# Side-chain replacements in a minibinder against a gp53-like domain

The starting design is a 93-residue helical minibinder that lays its second and third helices across the strands of a gp53-like domain-containing protein from Enterobacteriaceae. All structures and binding outcomes described here come from computation, with no experimental measurement behind them.

Target sequence: MMSGNGYIYIPCIATTGNPVKLMLQRGTVATQKGADAGYALPFAFPYAGLFATGNRGTSGYNAAMNVRIASRTHISIQNWLPSGEGTEDCCFIALGY

Starting design: SMSKAKKELKKLIKELKKLAKKVKKLGDEELKREVDLLIVVTEAVLAFAEIVEKNAESEKEYEQYMNVIKNAVKKLKAKLKSLEAKYEAKKNS

Predicted starting complex, target first:
Amino acid sequence: MMSGNGYIYIPCIATTGNPVKLMLQRGTVATQKGADAGYALPFAFPYAGLFATGNRGTSGYNAAMNVRIASRTHISIQNWLPSGEGTEDCCFIALGY
Amino acid sequence: SMSKAKKELKKLIKELKKLAKKVKKLGDEELKREVDLLIVVTEAVLAFAEIVEKNAESEKEYEQYMNVIKNAVKKLKAKLKSLEAKYEAKKNS
């Protein structure tokens, strides 16, 4: 299911050689223009976040969104749009376990 | 395009697996763990690209995630280059 926030599990082999499942989360979050701030993930990773990336979710003009893991519960998003009132959507994925 | 992003992801996986073999010969456990983890992450992104192709509910959703996946490819390529540099430094020490 692709609509809204969601997650899937992907079977993997951990760096220790043991099987694990990666959780891939996806969603859209309203971000503060011109700020670098933390945003709660739709679901907390049980142990850790590993990788995140994203892009501006609003049509119109390109704006860089720097998306990375902050913790098992949060991502950080730097919104490069000029500072101002309102927000811009960021469409993201985050991988963890 | 999604087809191009998927080709890039498959190429990255192949390159990472080659690097994993080289790192295994060095016996560097930490570097091996980093390379193996990046393989897992890259395979997960490829799996997600497949899911987006099959399941996107609108053209807008497809485009949004295609662009997210293209950004992932860019970041994963940079991570591969970083790991290759670590390998070369350790090979020569």
């Amino acid at each position: 299911m692709m609509s809204g926030n969601g997650y899937i599990y992907i079977p993997c082999i951990a760096t220790t050689g043991n099987p694990v499942k990666l959780m891939l989360q996806r969603g859209t979050v309203a971000t503060q223009k011109g700020a670098d701030a933390g945003y709660a993930l739709p679901f907390a990773f049980p142990y850790a976040g590993l990788f995140a990336t994203g892009n501006r979710g609003t049509s119109g003009y390109n704006a860089a969104m720097n998306v990375r893991i902050a913790s098992r519960t949060h991502i950080s998003i730097q919104n490069w749009l000029p500072s101002g009132e309102g927000t811009e959507d960021c469409c993201f994925i985050a991988l963890g376990y | 395009s999604m087809s191009k992003a998927k080709k890039e992801l498959k190429k990255l996986i192949k390159e990472l697996k080659k690097l994993a073999k080289k790192v295994k010969k060095l016996g560097d456990e930490e570097l091996k763990r980093e390379v193996d983890l990046l393989i897992v992450v890259t395979e997960a992104v490829l799996a997600f690209a497949e899911i987006v192709e099959k399941n996107a509910e609108s053209e807008k959703e497809y485009e949004q995630y295609m662009n997210v996946i293209k950004n992932a490819v860019k970041k994963l390529k940079a991570k591969l280059k970083s790991l290759e540099a670590k390998y070369e430094a350790k090979k020569n020490s």

On helix 2, Val40, Ala44 and Phe48 face a largely nonpolar surface that includes target Leu22, Leu95 and Leu24. On helix 3, Tyr65 and Val68 cover target Cys91 and Ile93, while Ala72, Lys75, Leu76 and Lys79 gather around target Phe51. Residues belong to the binder unless marked as the target's. Each variant is compared with the parent, the best design up to that point.

## Valine at 72

Valine in place of Ala72 is predicted to impair binding severely, and the variant cannot be placed on the target with confidence. In the parent, this helix 3 alanine lies against target Phe51. The likely explanation is a space too tight for a branched side chain.

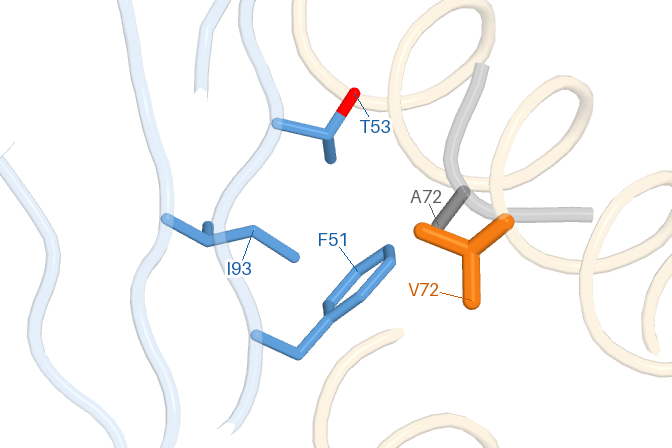
Valine in place of Ala72 near target Phe51, Thr53 and Ile93, with the old side chain gray, the new one orange and target residues blue. Here and below, any dashes link polar atoms that lie close in one sampled model; the description keeps to bonds found in a majority of the models.

## Tryptophan at 40 and 60, methionine at 72

With tryptophan in place of both Val40 and Lys60, and methionine in place of Ala72, predicted binding is much weaker. All three reach more of the target: Trp40 adds Val20 and Lys21, Trp60 meets Gly57 and Cys91, and Met72 extends to Ala52, Thr53 and Ile93. However, Ala44 leaves target Leu95, and Glu57 loses its hydrogen bond to target Ser3. The added bulk may unseat the helices, although no single replacement can be blamed.

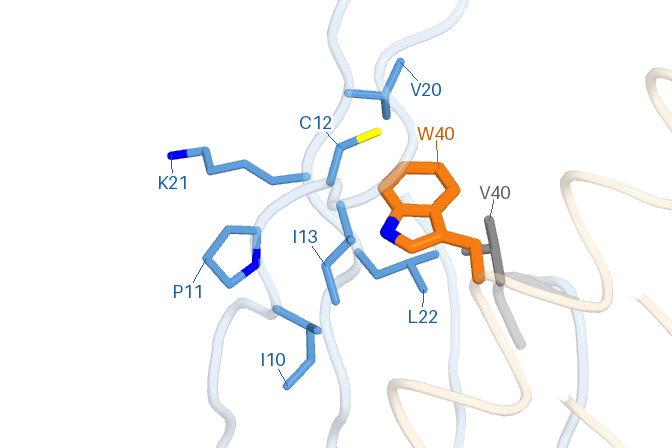
Tryptophan in place of Val40, with target Cys12, Val20, Lys21 and Leu22.

## Isoleucine at 41, glutamine at 57, aspartate at 68

Isoleucine in place of Val41, glutamine in place of Glu57 and aspartate in place of Val68 are together expected to reduce affinity sharply. No reliable binding mode emerges. In the parent, Val41 touches target Phe51, Glu57 bonds to target Ser3, and Val68 covers target Thr53, Gly54, Cys91 and Ile93. Burying a carboxylate at that last site is the most plausible cause, but it is not tested alone.

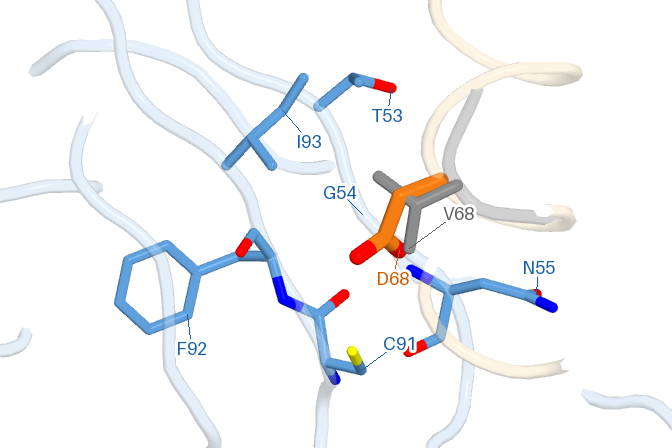
Aspartate in place of Val68, overlaid on the parent's pose, with target Thr53, Gly54, Cys91 and Ile93.

## Tyrosine at 51

Predicted binding is stronger with tyrosine in place of Ile51. The isoleucine, on helix 2, only grazes target Met2 and Ile8, whereas the longer aromatic side chain rests against both and probably fills unused space. Glu57 trades its bond to target Ser3 for contact with target Met1, and Val40 slips off target Cys12. This variant becomes the parent.

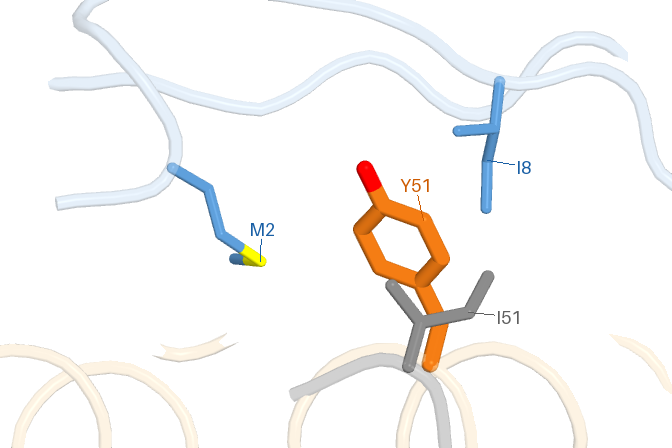
Tyrosine in place of Ile51, with target Met2 and Ile8.

## Glutamine at 56, aspartate at 61 and 71

Glutamine in place of Ala56, with aspartate in place of both Glu61 and Asn71, is predicted to impair binding. Position 56 gives up a faint contact with target Met2. Asp61, apparently too short, loses both the packing and the backbone hydrogen bond that glutamate makes there. Asp71 bonds to target Asn55 instead of the target Gly54 backbone. Asn55 of the binder and Tyr65 also leave target Met2, suggesting a looser hold on the target's N-terminus. The parent is retained.

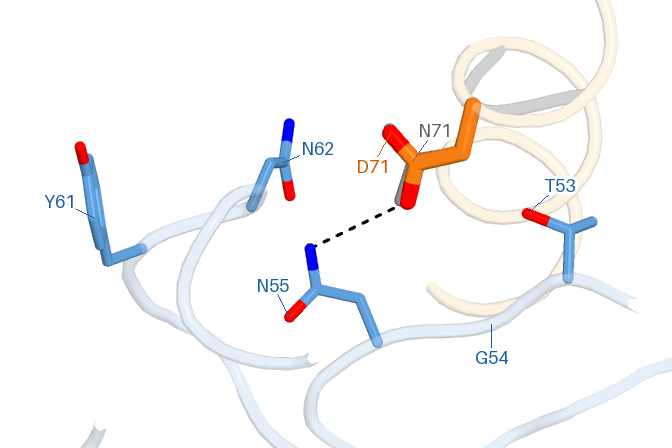
Aspartate in place of Asn71, with target Thr53, Gly54 and Asn55.

## Valine at 39, threonine at 68, histidine at 72

When valine is in place of Ile39, threonine in place of Val68 and histidine in place of Ala72, predicted binding is greatly reduced. The position of the binder becomes uncertain. Ile39 has no lasting target contact in the parent, so suspicion falls on helix 3. Threonine would bring a hydroxyl against target Cys91 and Ile93, and histidine would crowd target Phe51.

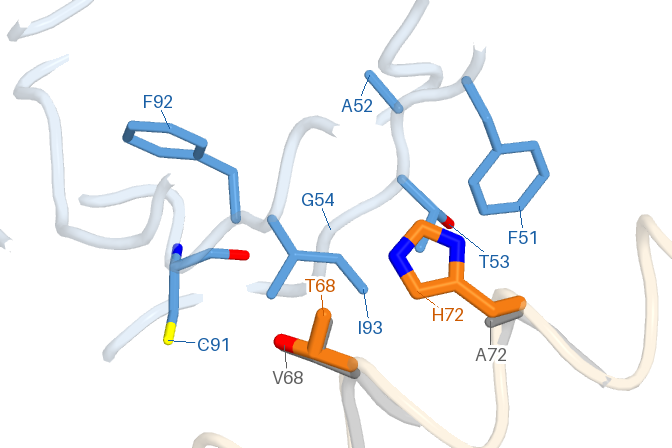
Threonine in place of Val68 and histidine in place of Ala72, overlaid on the parent's pose, with target Phe51, Thr53, Cys91 and Ile93.

## Alanine at 65

Alanine in place of Tyr65 is expected to reduce affinity substantially. The tyrosine spans target Met2, Arg26, Cys91 and Ile93, and alanine keeps none of these contacts. Losses spread further, as Ala44 leaves target Ile10 and Val68 leaves target Thr53. Because this is the only replacement, it identifies the tyrosine as a probable anchor for the interface.

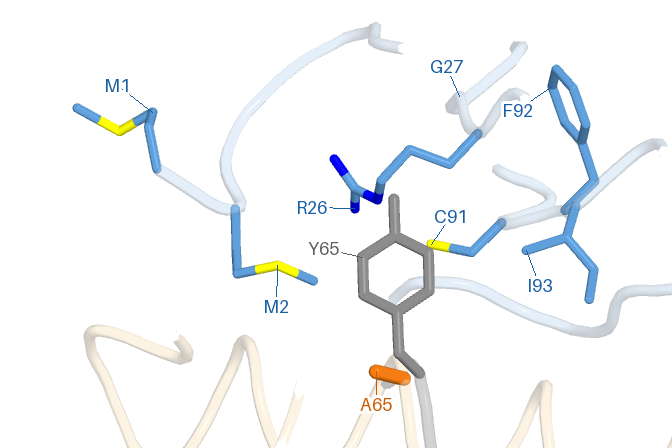
Alanine in place of Tyr65, with target Met2, Arg26, Cys91 and Ile93.

## Isoleucine at 40 and 51, leucine at 48

Predicted binding is far weaker with isoleucine in place of both Val40 and Tyr51 and leucine in place of Phe48. Ile40 adds contact with target Ala14. Leu48 keeps target Leu24 and Ile93 but no longer reaches target Met2 or Arg26, and Ile51 merely brushes target Ile8. Removing both rings probably leaves this patch underfilled. The return to Ile51 undoes an earlier gain, so the separate cost of losing Phe48 is unknown.

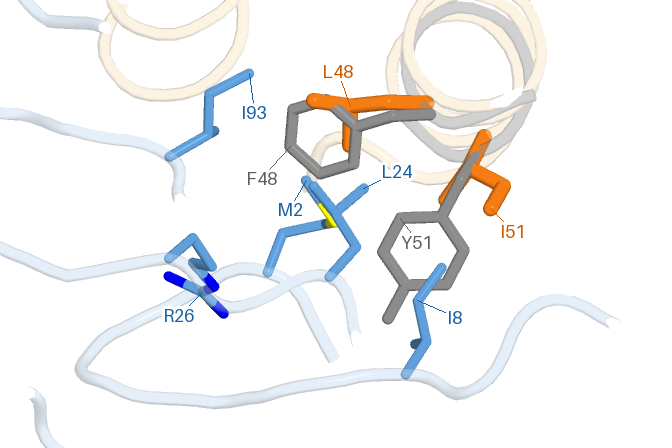
Leucine in place of Phe48 and isoleucine in place of Tyr51, with target Met2, Ile8, Leu24, Arg26 and Ile93.

## Leucine at 61 and 75, isoleucine at 65

Leucine in place of both Glu61 and Lys75, with isoleucine in place of Tyr65, is predicted to impair binding heavily. The variant finds no dependable placement. Leucine cannot make the side-chain hydrogen bonds that Glu61 forms with the backbone of target Met2, or that Lys75 forms with the backbones of target Ala52 and Val67. Isoleucine also lacks the reach of Tyr65, and any of these losses could contribute.

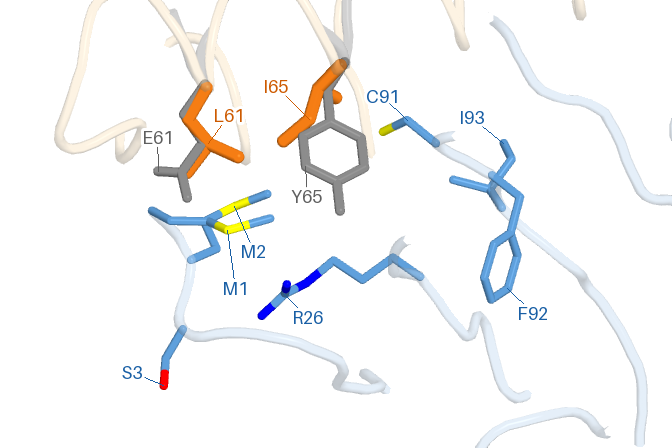
Isoleucine in place of Tyr65 and leucine in place of Glu61, overlaid on the parent's pose, with target Met2, Ser3, Arg26 and Ile93.

## Tryptophan at 47, tyrosine at 56, valine at 65

With tryptophan in place of Ala47, tyrosine in place of Ala56 and valine in place of Tyr65, predicted binding is markedly reduced. Trp47 adds target Ile8 to the existing contact with target Ile10, while Tyr56 only skims target Met2, as alanine does. Val65 retains just a trace of contact with target Arg26. The result fits a need for the ring at 65, which new aromatics elsewhere do not appear to offset.

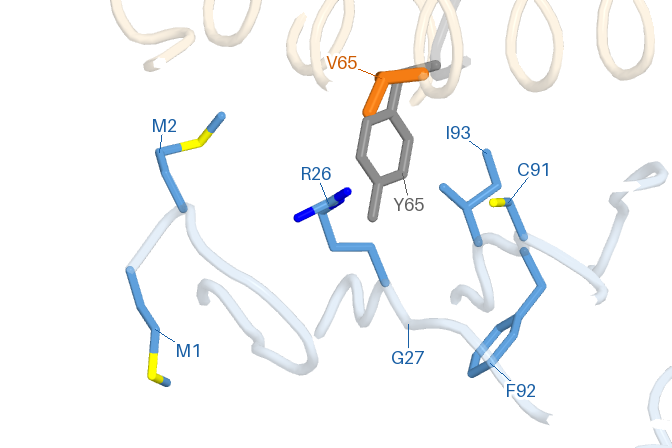
Valine in place of Tyr65, with target Met2, Arg26, Cys91 and Ile93.

## Serine at 47

Serine in place of Ala47 leaves predicted binding essentially unchanged. Both small side chains touch target Ile10, and Val40 regains target Cys12. This helix 2 site seems to tolerate a hydroxyl without benefiting from it, and the parent keeps alanine.

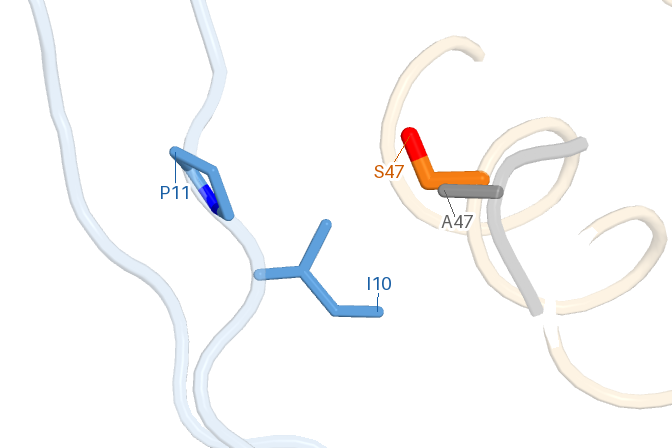
Serine in place of Ala47, with target Ile10 and Pro11.

## Leucine at 40, isoleucine at 41, glutamine at 43

Leucine in place of Val40, isoleucine in place of Val41 and glutamine in place of Glu43 are expected to enhance affinity. Position 40 shifts from target Leu22 to target Val20. Ile41 adds target Leu50 while keeping target Phe51 and Leu95, and Gln43 begins to approach target Ile13. Modest growth may fit helix 2 more closely to these nonpolar strands, though the credit cannot be divided. All three replacements are carried forward.

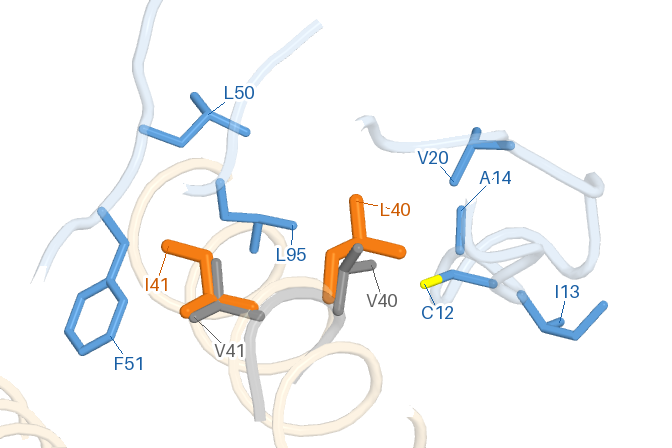
Leucine in place of Val40 and isoleucine in place of Val41, with target Val20, Leu50, Phe51 and Leu95.

## Arginine at 24, valine at 39, asparagine at 64

Predicted binding is improved by arginine in place of Lys24, valine in place of Ile39 and asparagine in place of Gln64. Position 24, on helix 1, stays clear of the target. Val39 settles against target Thr15, which isoleucine scarcely touches, and Asn64 exchanges a hydrogen bond to the target Gly57 backbone for contact with target Cys91. Gln43 now meets target Cys12 and bonds to the target Ile13 backbone, while Ile41 loses target Leu95. The shorter side chains may allow closer seating, but none is isolated. This variant is the new parent.

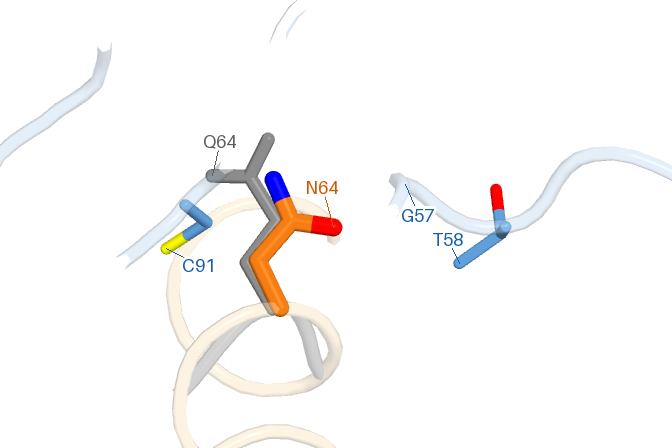
Asparagine in place of Gln64, with target Gly57, Thr58 and Cys91.

## Valine at 41

With valine in place of Ile41, predicted binding is about the same. Either residue contacts target Leu50 and Phe51, so the extra carbon appears dispensable. This suggests that the earlier gain on helix 2 owes more to Leu40, Gln43 or both. Isoleucine stays in the parent.

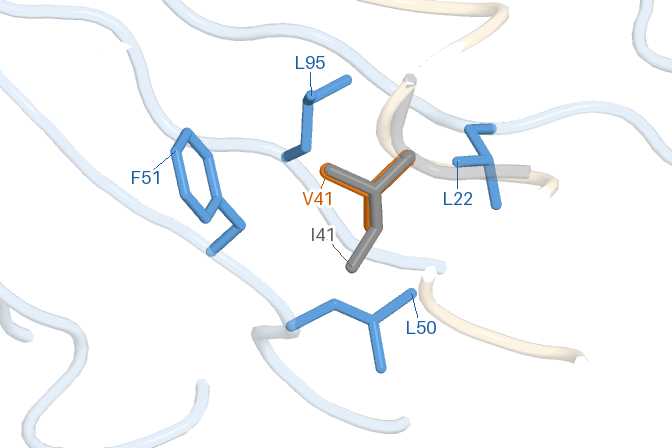
Valine in place of Ile41, with target Leu50, Phe51 and Leu95.

## Glutamate at 44, leucine at 56, histidine at 72

Glutamate in place of Ala44, leucine in place of Ala56 and histidine in place of Ala72 make predicted binding much weaker. No well-defined complex results. Ala56 lies at the margin near target Met2, but Ala44 sits against target Ile10 and Leu95, an unfavorable setting for a larger, charged group. Histidine may again crowd target Phe51, so there are at least two plausible causes.

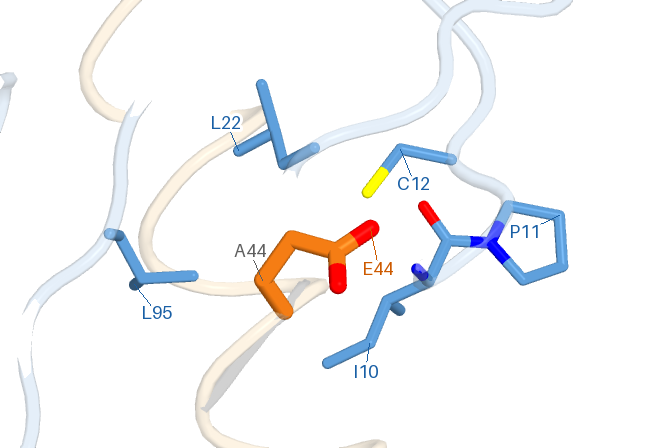
Glutamate in place of Ala44, overlaid on the parent's pose, with target Ile10, Leu22 and Leu95.

## Phenylalanine at 37

Predicted binding is effectively unchanged with phenylalanine in place of Leu37. The ring keeps the contact with target Leu50 and extends to target Tyr97. This part of helix 2 seems to have room to spare, yet the added contact brings no evident advantage, and leucine is retained.

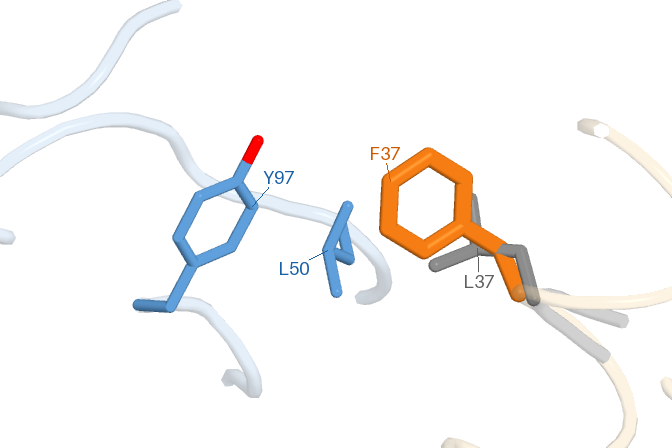
Phenylalanine in place of Leu37, with target Leu50 and Tyr97.

## Lysine at 40, glutamine at 61, arginine at 75

Lysine in place of Leu40, glutamine in place of Glu61 and arginine in place of Lys75 are predicted to impair binding considerably. Gln61 still holds target Met2, and Arg75 preserves the lysine's contacts with target Phe51, Ala52 and Val67. Lys40, however, abandons target Ala14 and Val20 for target Cys12, and both Asp36 and Val39 lose target Thr15. A charge on this nonpolar patch is the likeliest cause, although it is not tested separately.

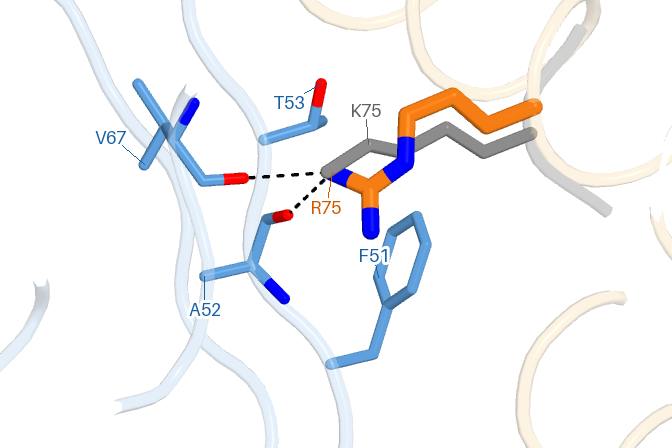
Arginine in place of Lys75, with target Phe51, Ala52 and Val67.

## The final design and what the target favors

The best design carries Arg24, Val39, Leu40, Ile41, Gln43, Tyr51 and Asn64. Its interface is modelled with confidence, and its predicted binding is much stronger than that of the starting design.

Final design: SMSKAKKELKKLIKELKKLAKKVRKLGDEELKREVDLLVLITQAVLAFAEYVEKNAESEKEYENYMNVIKNAVKKLKAKLKSLEAKYEAKKNS

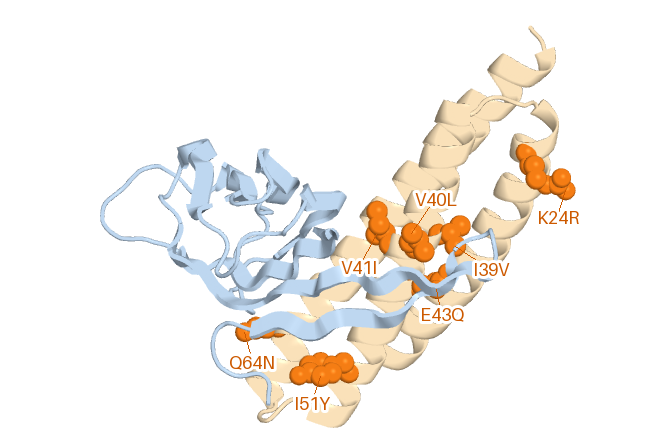
The whole final complex, with the target pale blue, the binder pale orange and side chains that differ from the start as orange spheres.

The predictions favor aromatic side chains around target Met2. Tyr65, which also covers target Arg26, Cys91 and Ile93, and Tyr51, which reaches target Ile8, are each supported by a single replacement. Phe48 shares that surface, with less direct evidence. Elsewhere, the preferred side chains are nonpolar and closely sized: alanine at 72 against target Phe51, alanine at 44, valine at 68, leucine at 40, and valine or isoleucine at 41. Positions 37 and 47 tolerate some variation.

Polar residues appear most useful where they reach the target backbone, as Gln43, Glu61, Asn71 and Lys75 do. The predictions argue against shrinking Tyr65 or enlarging Ala72 and, from combined replacements only, against charge at 40, 44 or 68. Additional contact alone does not ensure stronger predicted binding.